# Interface variants of a minibinder against methylated-DNA–protein-cysteine methyltransferase

The target is a bacterial methylated-DNA–protein-cysteine methyltransferase.

Target sequence: MVHAVMDSPIGSITLVGADGELSGLYMERQRYAPESYGERDDGAFPDAVEQLTEYFAGTRTEFDLRLAPKGTPFQQQVWAALREVRYGETTTYGELAATIGRPTASRAVGHANGHNPISIVVPCHRVIGTTGSLTGYGGGLPRKRFLLALEAGTPALL

Starting binder sequence: SKNMSKLEKKLLRQKKEVKDTAEEVFDKLDEVKKRLGLDEHYPVNPEIDKLVDEMIELKVNFLALDVDNYDQEGFEAFLAKAKEVKAALAAQ

This is the structural model for those sequences.
Amino acid sequence: MVHAVMDSPIGSITLVGADGELSGLYMERQRYAPESYGERDDGAFPDAVEQLTEYFAGTRTEFDLRLAPKGTPFQQQVWAALREVRYGETTTYGELAATIGRPTASRAVGHANGHNPISIVVPCHRVIGTTGSLTGYGGGLPRKRFLLALEAGTPALL
Amino acid sequence: SKNMSKLEKKLLRQKKEVKDTAEEVFDKLDEVKKRLGLDEHYPVNPEIDKLVDEMIELKVNFLALDVDNYDQEGFEAFLAKAKEVKAALAAQ
Repeated sequence: MVHAVMDSPIGSITLVGADGELSGLYMERQRYAPESYGERDDGAFPDAVEQLTEYFAGTRTEFDLRLAPKGTPFQQQVWAALREVRYGETTTYGELAATIGRPTASRAVGHANGHNPISIVVPCHRVIGTTGSLTGYGGGLPRKRFLLALEAGTPALL
Repeated sequence: SKNMSKLEKKLLRQKKEVKDTAEEVFDKLDEVKKRLGLDEHYPVNPEIDKLVDEMIELKVNFLALDVDNYDQEGFEAFLAKAKEVKAALAAQ
């Protein structure tokens, strides 16, 4: 397992994985981030760096990266459904729970959403409250607001 | 036949209890986070976080059962885990 660090408008981003598969994407001081990222190799994820650079520039709306997130079977189900939430769109925990066939599990879905190991590429920032409240984000609410504004075509300053 | 079997009725009752118990645990988790000044997605601590993950898996697995693969041990394991989570939260 290796990691690379890249700059972004929301601060440094740490990319984690092996064999060209991305297993982690972490923001500075992100909640639930692992204690260590393994050996540093800033050349390990050139496709991820390129695609994230384009995403932050507003010219990329979809990612084409090999992902290997670690988690429980339920977490994997939630993260797979998250990948179907399109750029510039949002959903709720309740809607996501219904999508995976577990409509009474919205709070368990919220827990799984917060444990997303691959931020941005697995778009947990696109899950908001039924009234439009941001509800929380592992990278902090300022970063969540930035990502949502970027995707709406109106990027905000952190 | 056309009438719900005794086992089907038991399973429905147990599924309701599993759902209600999990909601109670999440209510207590939210209360603890509010008291500690933590936001919704911030863990109380890694130990409680792991216990909640385990409870969620047991809940999801039990709710997916039908009479053909009924699992009493799964019901009991969920209840035991939920009690463990509540005890850990009460110690906060």

Every structure and binding outcome described here is computed rather than measured.

## The binder's helices and connecting loop

Trial 1 combines D30Y and D49T. Asp30, in binder helix 1, forms a salt bridge with target Arg107, while Asp49, in helix 2, hydrogen-bonds to target His111 and His115. With these edits, the predicted association deteriorates sharply. No reliable binding pose emerges; either lost carboxylate could be responsible.

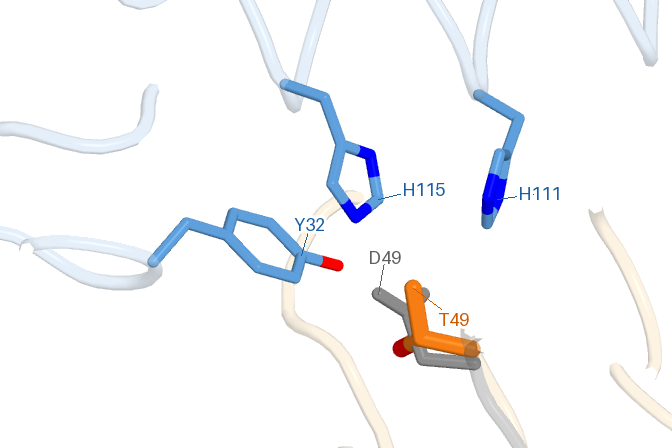
D49T overlaid on the incumbent's pose, with the old side chain gray, the new one orange and target Tyr32, His111 and His115 blue. In every panel, a dashed line is a polar contact in that particular model; the text counts only contacts that most of the models share.

Trial 2 pairs F26L with H41N. Binder Phe26 rests against target Arg107 and Ala108, while loop residue His41 hydrogen-bonds to target Tyr93 and, through the backbone, Tyr32. Next to the incumbent, the best design so far, this variant is predicted to bind worse. Its placement is uncertain, and either smaller side chain may leave a gap.

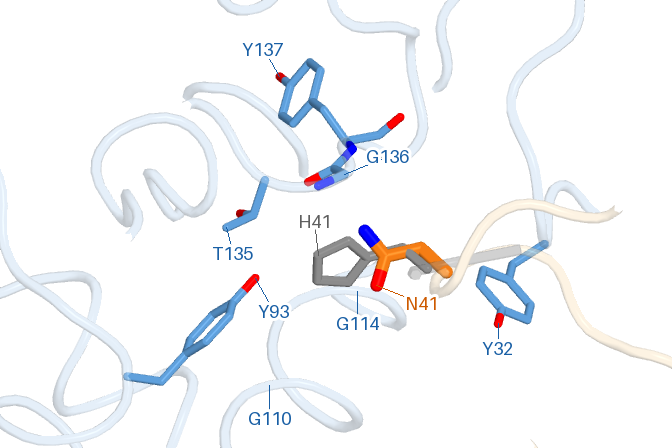
H41N among target Tyr32, Tyr93, Gly114 and Gly136.

Trial 3 makes F26D and D49Y, replacing the ring beside target Arg107 and the carboxylate facing the target histidines. The computed result is a large loss in affinity. The variant finds no dependable pose, and the effects of the two edits cannot be separated here.

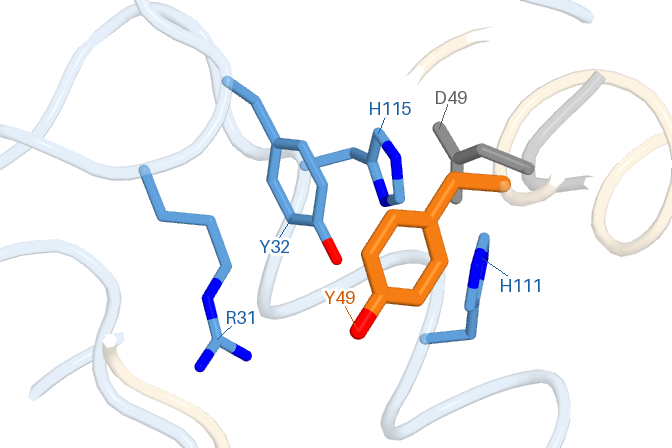
D49Y with target Arg31, Tyr32, His111 and His115.

Trial 4 introduces D27Y and E40H. Binder Asp27 pairs with target Arg107, whereas binder Glu40 only grazes target Tyr93 and Thr135. With both edits, the modelled association weakens greatly. The new contacts are unresolved; removing negative charge near the arginine is a possible cause, though neither edit is isolated.

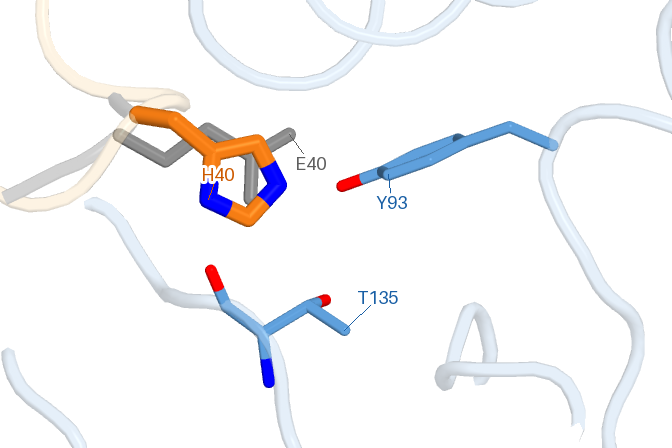
E40H beside target Tyr93 and Thr135.

## The helices against target Phe74 and Arg107

Trial 5 tests E57T. Glu57, in binder helix 2, lies against target Thr72 and Phe74, hydrogen-bonding to the former and to the backbone of the latter. The variant is predicted to bind about as well as the incumbent, which is retained. Thr57 makes no persistent target contact, suggesting that the glutamate's interactions bring little net benefit.

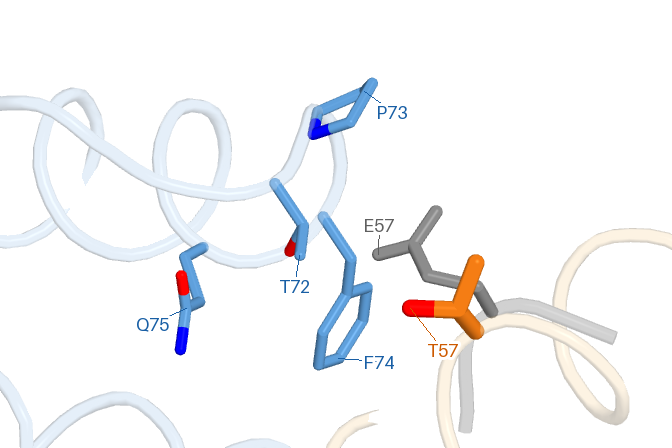
E57T near target Thr72, Pro73, Phe74 and Gln75.

Trial 6 applies F26D alone, removing the ring that covers target Arg107 and Ala108. The prediction is a loss in affinity. No pose can be assigned with confidence, but this position seems to need nonpolar bulk more than another charge near the arginine. The steeper loss in trial 3 suggests that D49Y adds damage of its own.

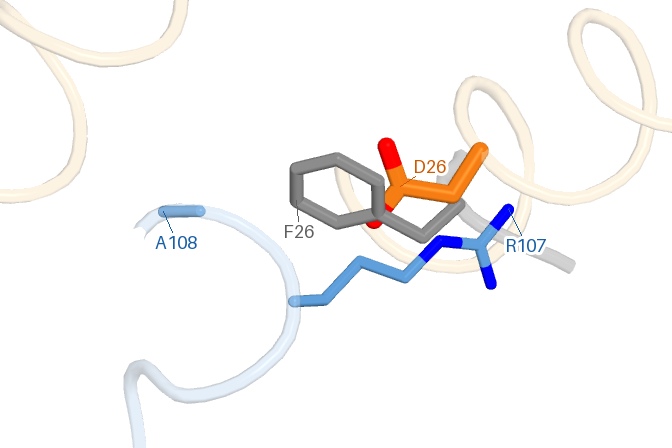
F26D beside target Arg107 and Ala108.

## The loop against target Arg31 and Tyr93

Trial 7 makes Y42E, where the binder's tyrosine leans on target Arg31. With this edit, the predicted association improves, and the variant becomes the incumbent. Glu42 still lies against Arg31 and adds a salt bridge to it, so complementary charge plausibly helps in this background.

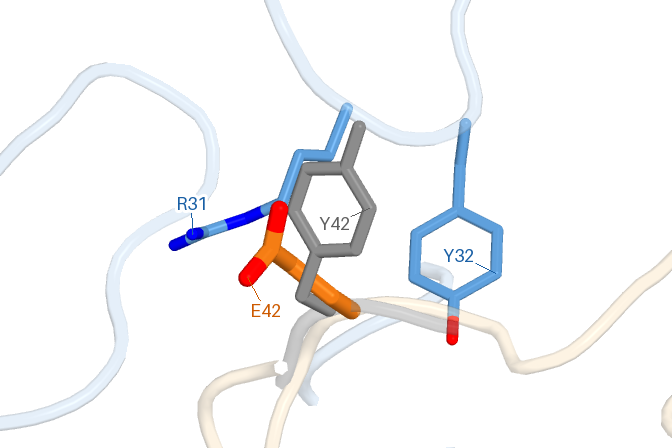
Y42E with target Arg31 and Tyr32.

Trial 8 tests H41F. Binder His41 hydrogen-bonds to target Tyr93 and sits against target Gly114 and Gly136. The variant is expected to bind about as well as the incumbent and is not carried forward. Phe41 keeps the backbone bond to target Tyr32 and contacts Tyr93, Gly110, Thr135 and Gly136. Aromatic packing may compensate for the lost side-chain hydrogen bond.

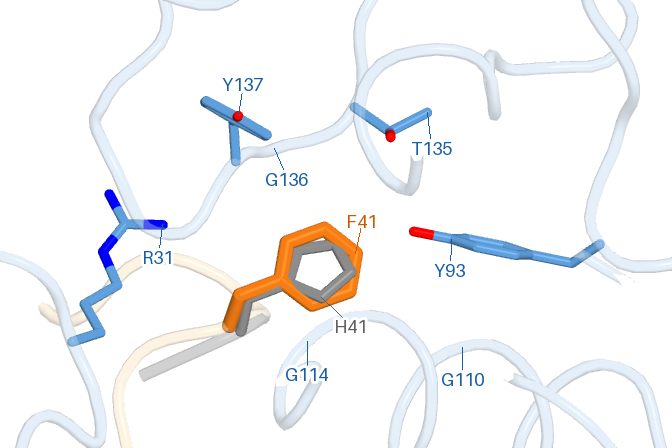
H41F among target Tyr93, Gly110, Thr135 and Gly136.

## The target surface from Thr104 to His115

Trial 9 introduces D27I, replacing a salt-bridge partner of target Arg107 with a branched hydrocarbon. The computed affinity falls. Ile27 hardly reaches the arginine, and binder Phe26 loses its backbone hydrogen bond to it, although binder Glu23 now packs against it. Consistent with trial 4, position 27 appears to need its charge.

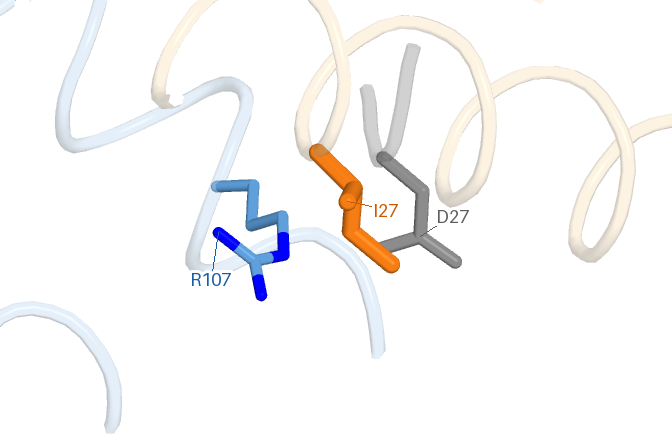
D27I beside target Arg107.

Trial 10 tests D49L. In the incumbent, Asp49 touches and hydrogen-bonds to target His115. With leucine, the modelled association deteriorates severely, and no convincing pose remains. Leucine branches much like aspartate, but its side chain cannot accept a hydrogen bond. A need for that chemistry would also fit the variants carrying threonine or tyrosine here, whose hydroxyls are imperfect substitutes for a carboxylate.

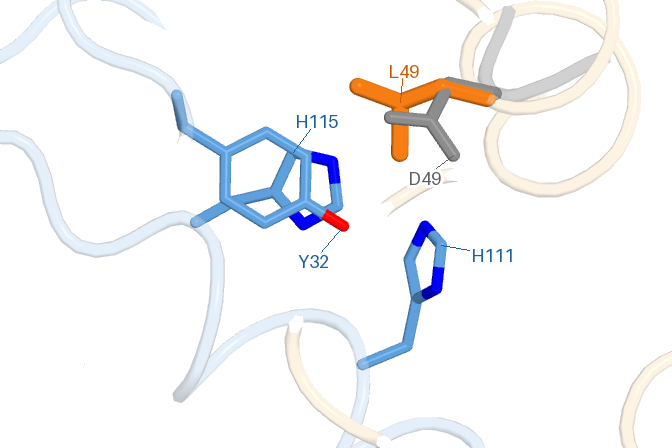
D49L overlaid on the incumbent's pose, with target Tyr32, His111 and His115.

Trial 11 makes K19H in binder helix 1, where the lysine just brushes target Thr104. Next to the incumbent, this variant is predicted to bind better, and K19H is carried forward with Y42E. His19 touches Thr104 only marginally too, so the contacts do not explain the gain.

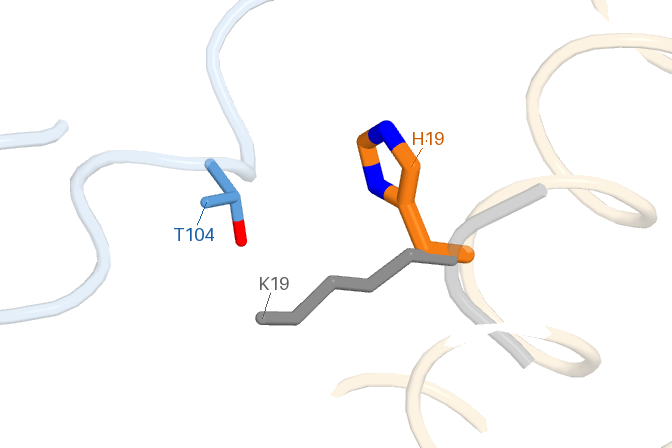
K19H near target Thr104.

Trial 12 tests F26M, putting a flexible chain in place of the ring against target Arg107 and Ala108. The result is a loss in predicted affinity. Met26 preserves the backbone hydrogen bond to Arg107 but loses the packing. Together with the leucine and aspartate variants, this suggests that a broad, flat ring matters beyond hydrophobicity alone.

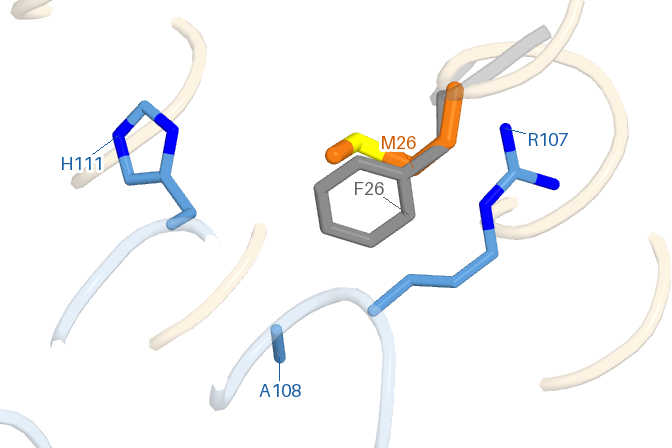
F26M with target Arg107, Ala108 and His111.

## Around target Arg31 and Arg107

Trial 13 applies E42Y, restoring tyrosine where the binder's glutamate forms a salt bridge with target Arg31. With this edit, the predicted association holds, and the incumbent keeps Glu42. Tyr42 lies against target Arg31 and Gly138. The added packing may offset the missing salt bridge, and glutamate's advantage in trial 7 seems to depend on context.

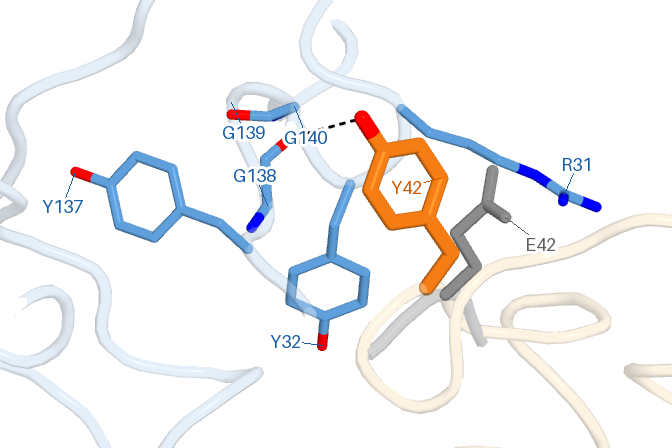
E42Y among target Arg31, Tyr32, Tyr137 and Gly138.

Trial 14 introduces E23W at another helix 1 acid paired with target Arg107. Compared with the incumbent, the variant is expected to bind far worse. It cannot be placed reliably on the target; the missing charge, the bulky indole or both may be responsible.

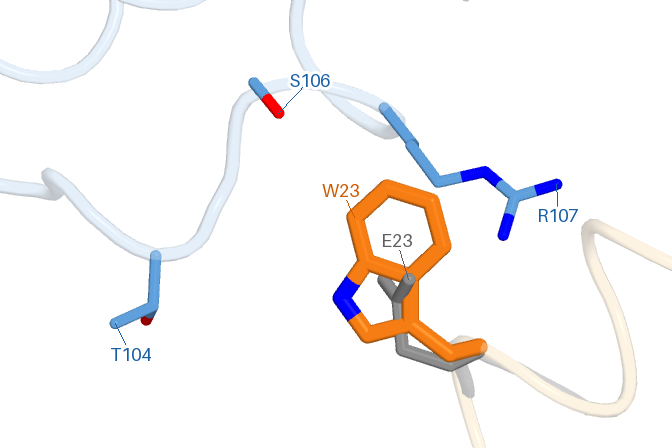
E23W overlaid on the incumbent's pose, with target Thr104, Ser106 and Arg107.

## Along binder helix 2

Trial 15 makes E57Y, replacing the glutamate that hydrogen-bonds to target Thr72 and the Phe74 backbone. The computed outcome is a large loss in affinity. Tyr57 holds no stable contact with the target, but neither does the tolerated Thr57, so lost contacts cannot account for the difference. The large ring may be hard to accommodate.

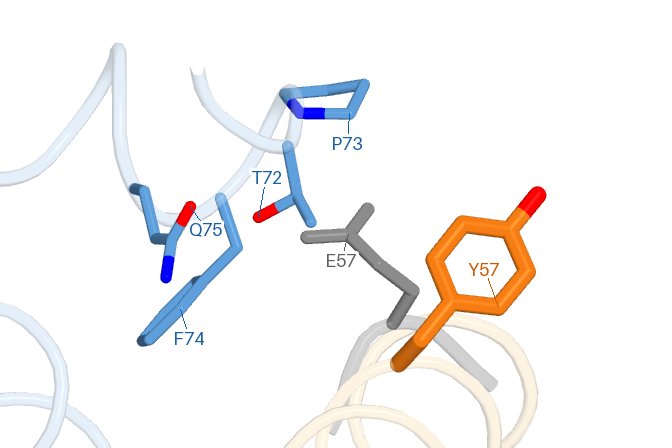
E57Y near target Thr72, Pro73, Phe74 and Gln75.

Trial 16 combines D53N and K59Q. Binder Asp53 hydrogen-bonds to target Gln75 and His111, while binder Lys59 skims target Thr104 and Ala105. With these edits, the predicted association improves, and both enter the incumbent. Asn53 keeps only the bond to His111, and Gln59 lightly touches target Ala105 and Ala108. Elsewhere, binder His41 gains packing against target Tyr137, and binder Asp49 regains its hydrogen bond to His111. The neutral amides may let the binder settle more favorably, but neither edit can be credited alone.

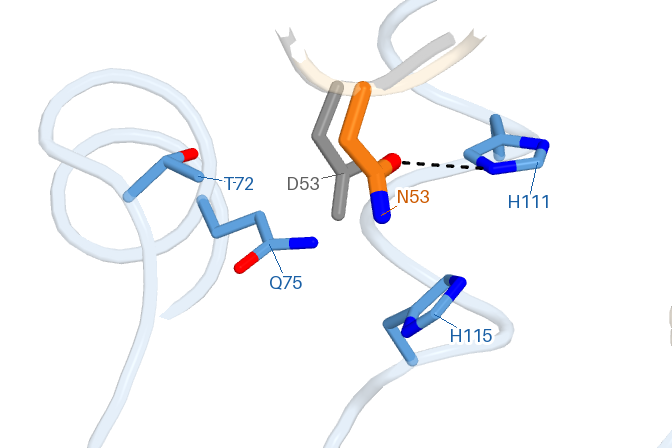
D53N with target Thr72, Gln75, His111 and His115.

## The interface as a whole

The best design carries K19H, Y42E, D53N and K59Q, and is predicted to bind far better than the start, with a confidently modelled interface.

Final binder sequence: SKNMSKLEKKLLRQKKEVHDTAEEVFDKLDEVKKRLGLDEHEPVNPEIDKLVNEMIELQVNFLALDVDNYDQEGFEAFLAKAKEVKAALAAQ

In this complex, binder His19 hydrogen-bonds to the backbone of target Thr104, and binder Glu40 to the target's Tyr93. The salt bridge to target Arg31 comes from binder Asp39, while Glu42 simply rests against that arginine.

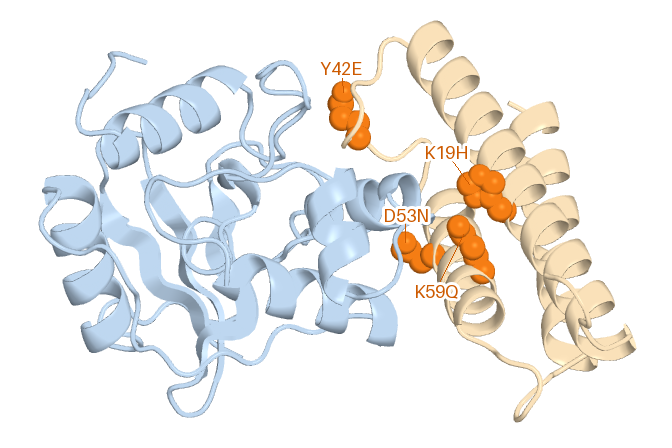
The final complex, with the target pale blue, the binder pale orange and the side chains changed by K19H, Y42E, D53N and K59Q as orange spheres.

On binder helix 1, the predictions favor acids at positions 23, 27 and 30 around target Arg107, although Asp30 is never edited alone. They also favor phenylalanine at 26 and, for unclear reasons, histidine at 19. The loop is more permissive, accepting histidine or phenylalanine at 41 and glutamate or, in some backgrounds, tyrosine at 42.

On helix 2, they favor aspartate at 49 facing target His111 and His115, with Asn53 and Gln59 supported as a pair. Binder Val52, Ile56 and Val60 provide nonpolar packing across target Phe74, Arg102, Ala108 and His111, but remain untested. Position 57 accepts glutamate or the smaller threonine. The changes to avoid are removing the ring at 26, placing tyrosine at 57, and exchanging the acids that face target Arg107 or His115 for hydrophobic or aromatic side chains.